Antibody replacements at the surface of BolA

A tyrosine on a helix of BolA, a cell division protein from Anaplasmataceae, is touched by all three heavy-chain CDR loops of the starting antibody Fv. Beside it lies a target strand that pairs with CDR-H3 through backbone hydrogen bonds. Every structure and binding effect here is a model's prediction, presumably a sensible guess, and none has been measured.

Target sequence: MTVTQSQLELLIRDAFPEAEITITSLVNDDNHYSIKVISNRFQGKSKLEQHRMIYKILDGLNIHAIQIQTGCK

Starting antibody: VH: EVQLVESGAEVKKPGSSVKVSCKASGDTLNLLPISWVRQAPGQGLEWMGGISLLKGTANYAQKFQGRVTITADESTSTAYMELSSLRSEDTAVYYCARPLHEYNDDTLTILQSLVWGQGTTVTVSS VL: QSALTQPASVSGSLGQSVTISCTGSSSDVGGGFFVSWYQQHPGKAPNLMIYDTNRPSGVSNRFSGSKSGNTASLTISGLQAEDEADYYCSSYASSNYLVFGGGTKLTVL

This is the structural model for those sequences.
Amino acid sequence: MTVTQSQLELLIRDAFPEAEITITSLVNDDNHYSIKVISNRFQGKSKLEQHRMIYKILDGLNIHAIQIQTGCK
Amino acid sequence: EVQLVESGAEVKKPGSSVKVSCKASGDTLNLLPISWVRQAPGQGLEWMGGISLLKGTANYAQKFQGRVTITADESTSTAYMELSSLRSEDTAVYYCARPLHEYNDDTLTILQSLVWGQGTTVTVSS
Amino acid sequence: QSALTQPASVSGSLGQSVTISCTGSSSDVGGGFFVSWYQQHPGKAPNLMIYDTNRPSGVSNRFSGSKSGNTASLTISGLQAEDEADYYCSSYASSNYLVFGGGTKLTVL
């Protein structure tokens, strides 16, 4: 079963309640997503650490391709 | 550049166990899952199981349930596959594999398709 | 558990095209049939050639992928001697459960 955009947003929001979350379907299917998360929880963390925090939420989901971007407010 | 480096070839007797390691060297993203796939001489690819390095949880193909144990050490970016009660039909090349990924400035891209280690030959003979 | 069916062998002459099929025995979960294609030369690890219908950077444009329904196809045009290898399709039957086709031996005549 694929993961919908709404399901992805809920999972990320649950972990980052205050974040600005942008999710885009890359090819208009439920299998390819671009995810951008802007959160104060990333302050003082390297880009690698920020990406790891997001990927940890997504690990185990049936998504064929993921692009992850992160930033601070 | 991700490199998956497996431990060296093993020769084992029936009834013993083998433990193969797979280290993700040169990889700043040591959190991607690792899958284990074997290939007997002249045969096809056979998925054995995999592990999430982040969560430390493993899943196994039904054929290997009870004989295979897959573990990981996140601090060294290393996964392990241990196969017990070895038989001659377990003679094979054992591969580890992980999702293809690309890290470029502010963007991490991960594809479900696999990049493979070099393989570890395990020979089971008396 | 879904099975993936490939022909055991295919052959073609230098410069010709061949197509290798990969058929699922049941519908994929949700949003579509997605396969990856791997090339394997003797004694070497598999190498990714096609993911879904896309070609990774560095793979010759002689390799292309297509799909229709539960069947994916790998097409190799302008056959060269180096294309002689085993070809495997793979797909995920469920999250983190990987399935391989039985493999297709390509012979270049």

Antibody residues carry HC or LC for the heavy or light chain, and residues without a prefix belong to BolA. Numbering is sequential along each chain and follows no antibody scheme. Each mutant is made from, and compared with, the best design so far, called the parent.

Mutant 1. LC F34Y, in CDR-L1, is predicted to leave the stability of the complex about the same. Phenylalanine and tyrosine both rest against H64 in a target loop. The added hydroxyl seems to be tolerated without finding a useful partner, and the parent is retained.

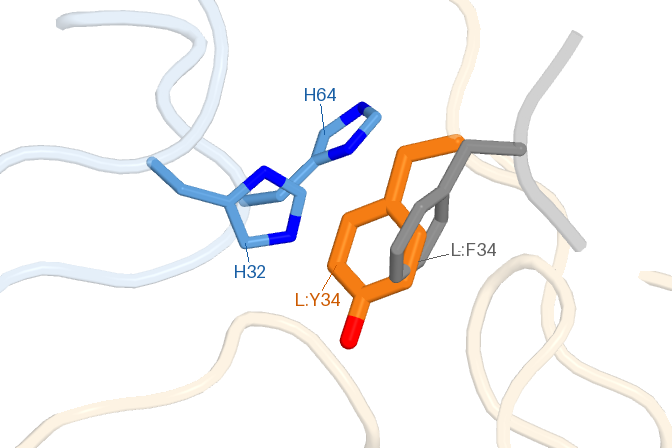
LC F34Y beside target H32 and H64, with the old side chain in gray, the new one in orange and target residues in blue. These views use one predicted model apiece and draw its polar contacts as dashes; the discussion ignores those that don't recur across predictions.

Mutant 2. HC I110D is predicted to destabilize the complex severely. In the parent, this CDR-H3 isoleucine lies against Y55, the helix tyrosine, while its backbone pairs with I66. The mutant cannot be placed reliably, so its contacts are unknown. A likely cost is putting a charge, which prefers water, where a hydrophobic side chain covered an aromatic ring.

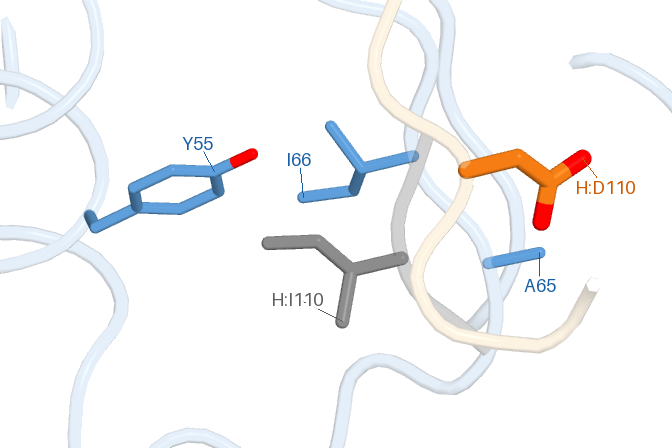
HC I110D with target Y55, A65 and I66.

Mutant 3. Also in CDR-H3, HC T107D is predicted to destabilize the complex. Threonine touches both Q67 and Q69 on the target strand, whereas aspartate keeps only Q69 and adds a hydrogen bond to it. That bond apparently does not make up for losing threonine, whose beta-branched shape suits an extended backbone.

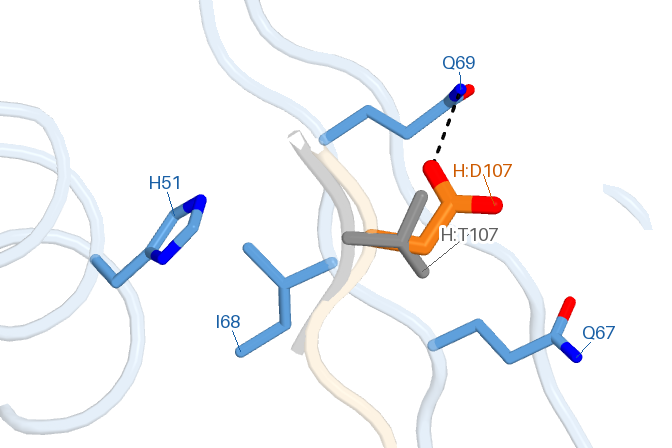
HC T107D among target H51, Q67, I68 and Q69.

Mutant 4. No real change in stability is predicted for HC T28H, in CDR-H1. Histidine still leans on L48, but the backbone hydrogen bond to R52 disappears, while nearby HC L31 gains contact with Y55. The loss and gain may offset each other, and threonine stays.

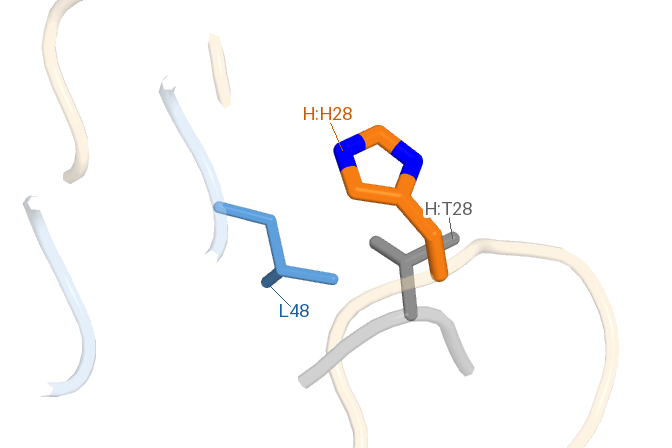
HC T28H next to target L48.

Mutant 5. The CDR-H3 replacement HC Q112Y is predicted to destabilize the complex. Tyrosine preserves the packing against I63 and H64 and the backbone pairing with H64, but gives up glutamine's hydrogen bond to N62. Although HC I110 gains contact with I66, a slender amide seems to fit this target loop better than a bulky ring.

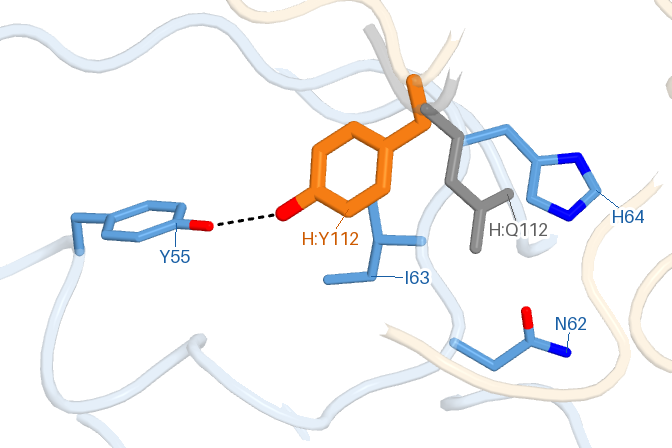
HC Q112Y with target Y55, N62, I63 and H64.

Mutant 6. A less stable complex is predicted for HC L108Y, in CDR-H3. Both residues contact H51 and I68 and pair with the I68 backbone, and the only loss is elsewhere, between HC T28 and L48. The contacts offer little explanation, though the larger ring may fit awkwardly between helix and strand.

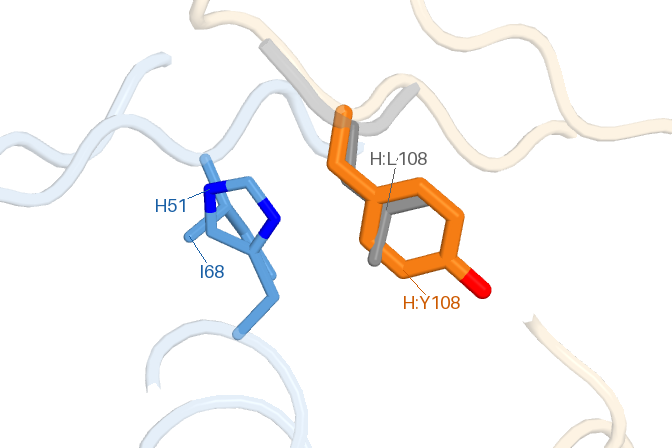
HC L108Y beside target H51 and I68.

Mutant 7. LC S95A, in CDR-L3, is predicted neither to stabilize nor to destabilize the complex appreciably. Serine's hydrogen bond to the G60 backbone gives way to simple contact between alanine and G60. That bond may be worth little because water can supply a similar one. The starting design remains the parent.

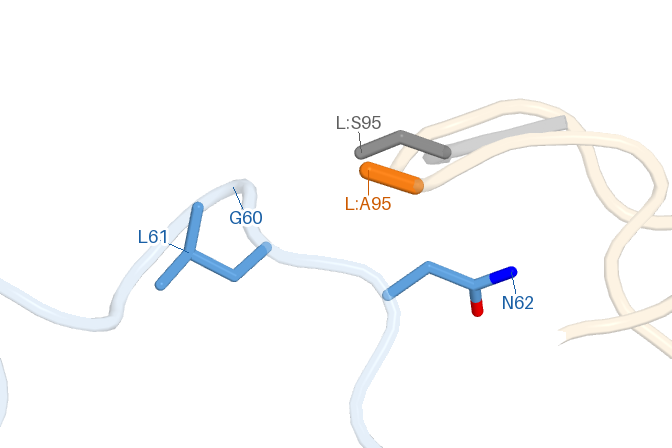
LC S95A near target G60, L61 and N62.

Mutant 8. HC L54V, in CDR-H2, is predicted to stabilize the complex. Leucine touches Y55 and K56, while the shorter valine keeps only K56. CDR-H1 adjusts too: HC L31 gains Y55 and K56, HC L29 trades contact with L48 for a backbone hydrogen bond to R52, and HC P33 leaves Y55. The smaller side chain may let the neighboring loop settle better on the helix. This mutant becomes the parent.

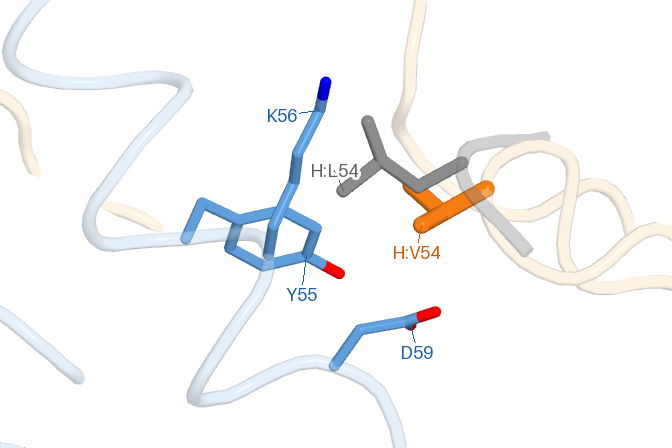
HC L54V with target Y55, K56 and D59.

Mutant 9. Repeated on the new parent, HC Q112Y is again predicted to destabilize the complex. Tyrosine now makes a hydrogen bond to Y55, and contacts along the helix reshuffle, with the backbone bond to R52 passing from HC L29 to HC N30. The bond to N62 is lost on both parents, which suggests that glutamine's amide is the useful feature.

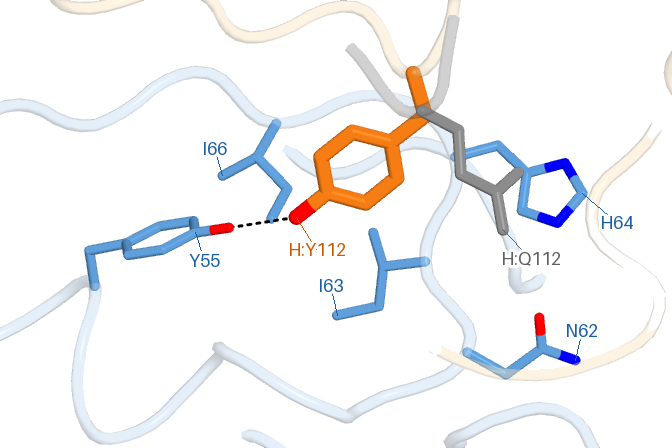
HC Q112Y among target Y55, N62, I63, H64 and I66.

Mutant 10. With HC T107N, the complex is predicted to lose stability. In this parent, threonine touches Q67 and Q69 and hydrogen-bonds to Q69, and asparagine does the same. However, HC T109 slips off Q67 and HC L29 loses its bond to R52. Since aspartate and asparagine both fall short, threonine's branched shape probably matters more than the mere absence of charge.

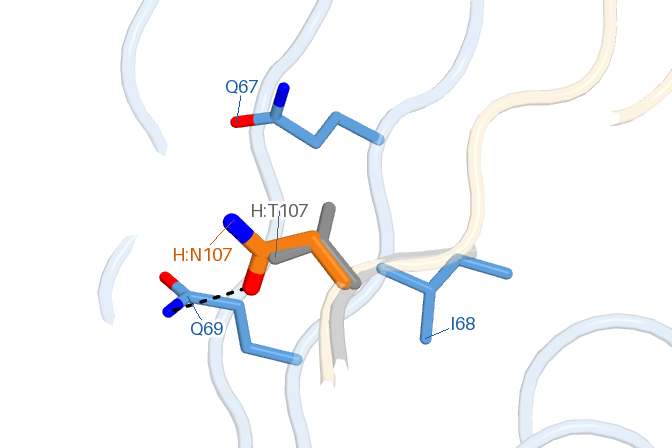
HC T107N alongside target Q67, I68 and Q69.

Mutant 11. HC D106Q, in CDR-H3, is predicted to destabilize the complex. Aspartate sits against K47 and makes a backbone hydrogen bond to H51, whereas glutamine only grazes K47, H51, I68 and Q69. A short acidic side chain plausibly suits the positive lysine and helps seat this part of the loop.

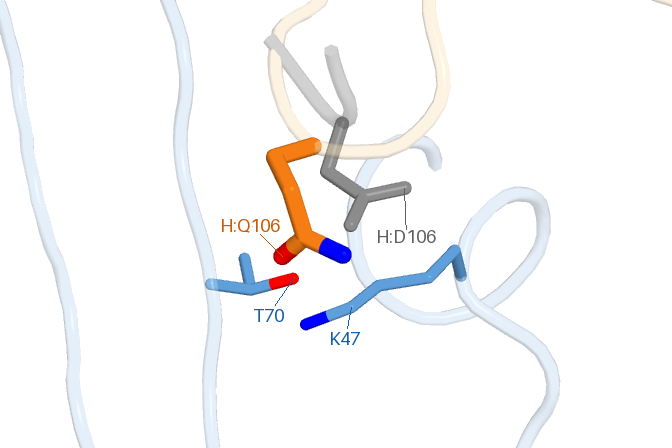
HC D106Q with target K47 and T70.

Mutant 12. The prediction for LC F34S is a destabilized complex. Phenylalanine in the current parent reaches both H32 and H64, but serine contacts only H64. Some CDR-H1 contacts also shift. The simplest reading is that a small polar side chain cannot span the two histidines as a ring does.

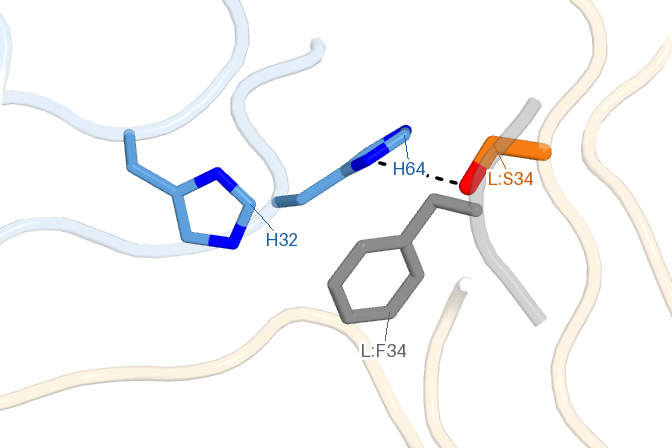
LC F34S beside target H32 and H64.

Mutant 13. LC V29I, in CDR-L1, is predicted to destabilize the complex. Valine only brushes T2, and isoleucine has no consistent target contact. Farther away, HC E74 gains a salt bridge to R52 amid other heavy-chain gains and losses. These contacts do not explain the result, which may reflect packing within the antibody.

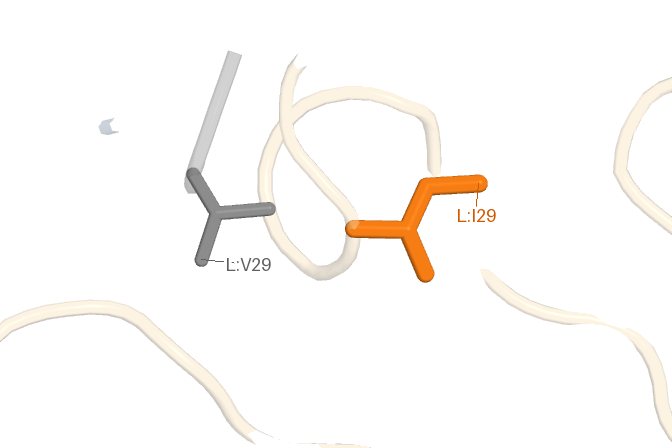
LC V29I, with the old binder laid onto the new pose and no target residue close enough to draw.

Mutant 14. Lower stability is predicted for the complex carrying LC F34M. Like serine, methionine keeps H64 and loses H32, and HC L31 comes away from K56. Hydrophobic bulk alone thus seems insufficient. Together with the tolerance for tyrosine on the earlier parent, this points to a preference for a flat aromatic ring.

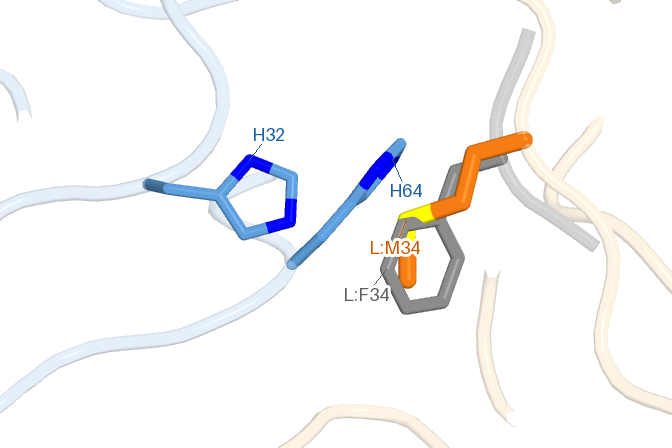
LC F34M near target H32 and H64.

Mutant 15. HC L31F, in CDR-H1, is predicted to stabilize the complex. Leucine contacts R52, Y55 and K56, while phenylalanine gives up K56 and covers L48, H51, R52 and Y55, across successive helical turns. HC P33 returns to Y55 and HC V54 gains R52 and Y55, although HC L29 loses its bond to R52. The broad ring probably fills this face of the helix more completely. This mutant becomes the parent.

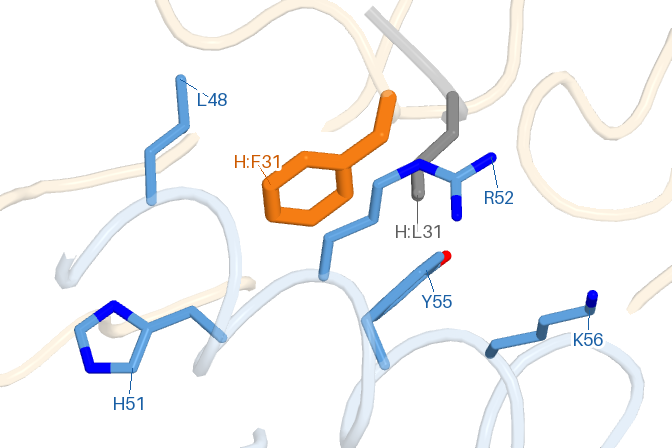
HC L31F with target L48, H51, R52, Y55 and K56.

Mutant 16. For HC K55H, in CDR-H2, predicted stability is essentially unchanged. Lysine touches D59 and hydrogen-bonds to its backbone. Histidine touches both K56 and D59 and bonds to the K56 backbone instead. One polar contact seems to stand in for the other, and lysine is kept.

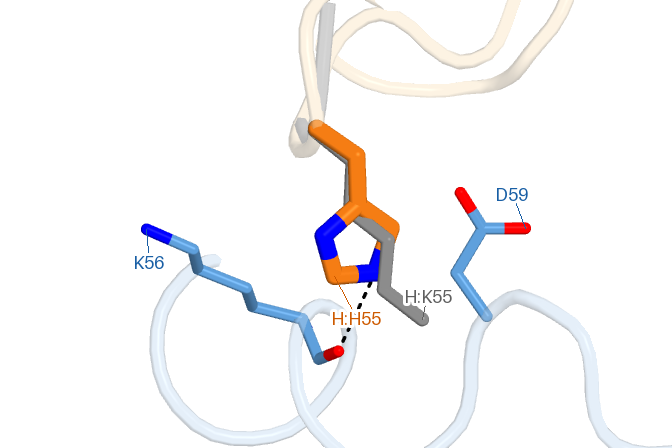
HC K55H beside target K56 and D59.

The best design overall carries HC L54V/L31F with an unchanged light chain. It is predicted to form a far more stable complex than the starting antibody, and its interface is modelled with confidence.

Final antibody: VH: EVQLVESGAEVKKPGSSVKVSCKASGDTLNFLPISWVRQAPGQGLEWMGGISLVKGTANYAQKFQGRVTITADESTSTAYMELSSLRSEDTAVYYCARPLHEYNDDTLTILQSLVWGQGTTVTVSS VL: QSALTQPASVSGSLGQSVTISCTGSSSDVGGGFFVSWYQQHPGKAPNLMIYDTNRPSGVSNRFSGSKSGNTASLTISGLQAEDEADYYCSSYASSNYLVFGGGTKLTVL

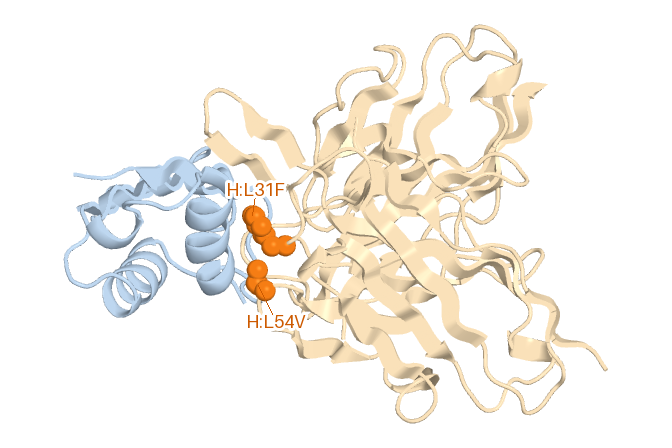
The whole final complex, with the target in pale blue, the binder in pale orange and the side chains of HC L54V/L31F as orange spheres.

The predictions favor a binder that covers the BolA helix around Y55 while pairing with the adjacent strand. On the helix, they prefer aromatic phenylalanine at HC 31 and compact, hydrophobic valine at HC 54. Along the strand and the loop before it, HC L108, HC I110 and HC Q112 supply the backbone pairing, with aliphatic side chains favored at the first two and an amide reaching N62 at the third. Supporting them are a beta-branched threonine at HC 107, a short acid at HC 106 near K47, and an aromatic ring at LC 34 against H64. HC 28, HC 55 and LC 95 tolerate the replacements tried, without predicted gain.

Above all, the predictions argue against aspartate at HC 110. They also disfavor tyrosine at HC 108 or HC 112, aspartate or asparagine at HC 107, glutamine at HC 106, loss of the ring at LC 34, and isoleucine at LC 29. A new hydrogen bond alone is a poor guide here, since both predicted gains come from adjusting the size and shape of hydrophobic side chains against the helix.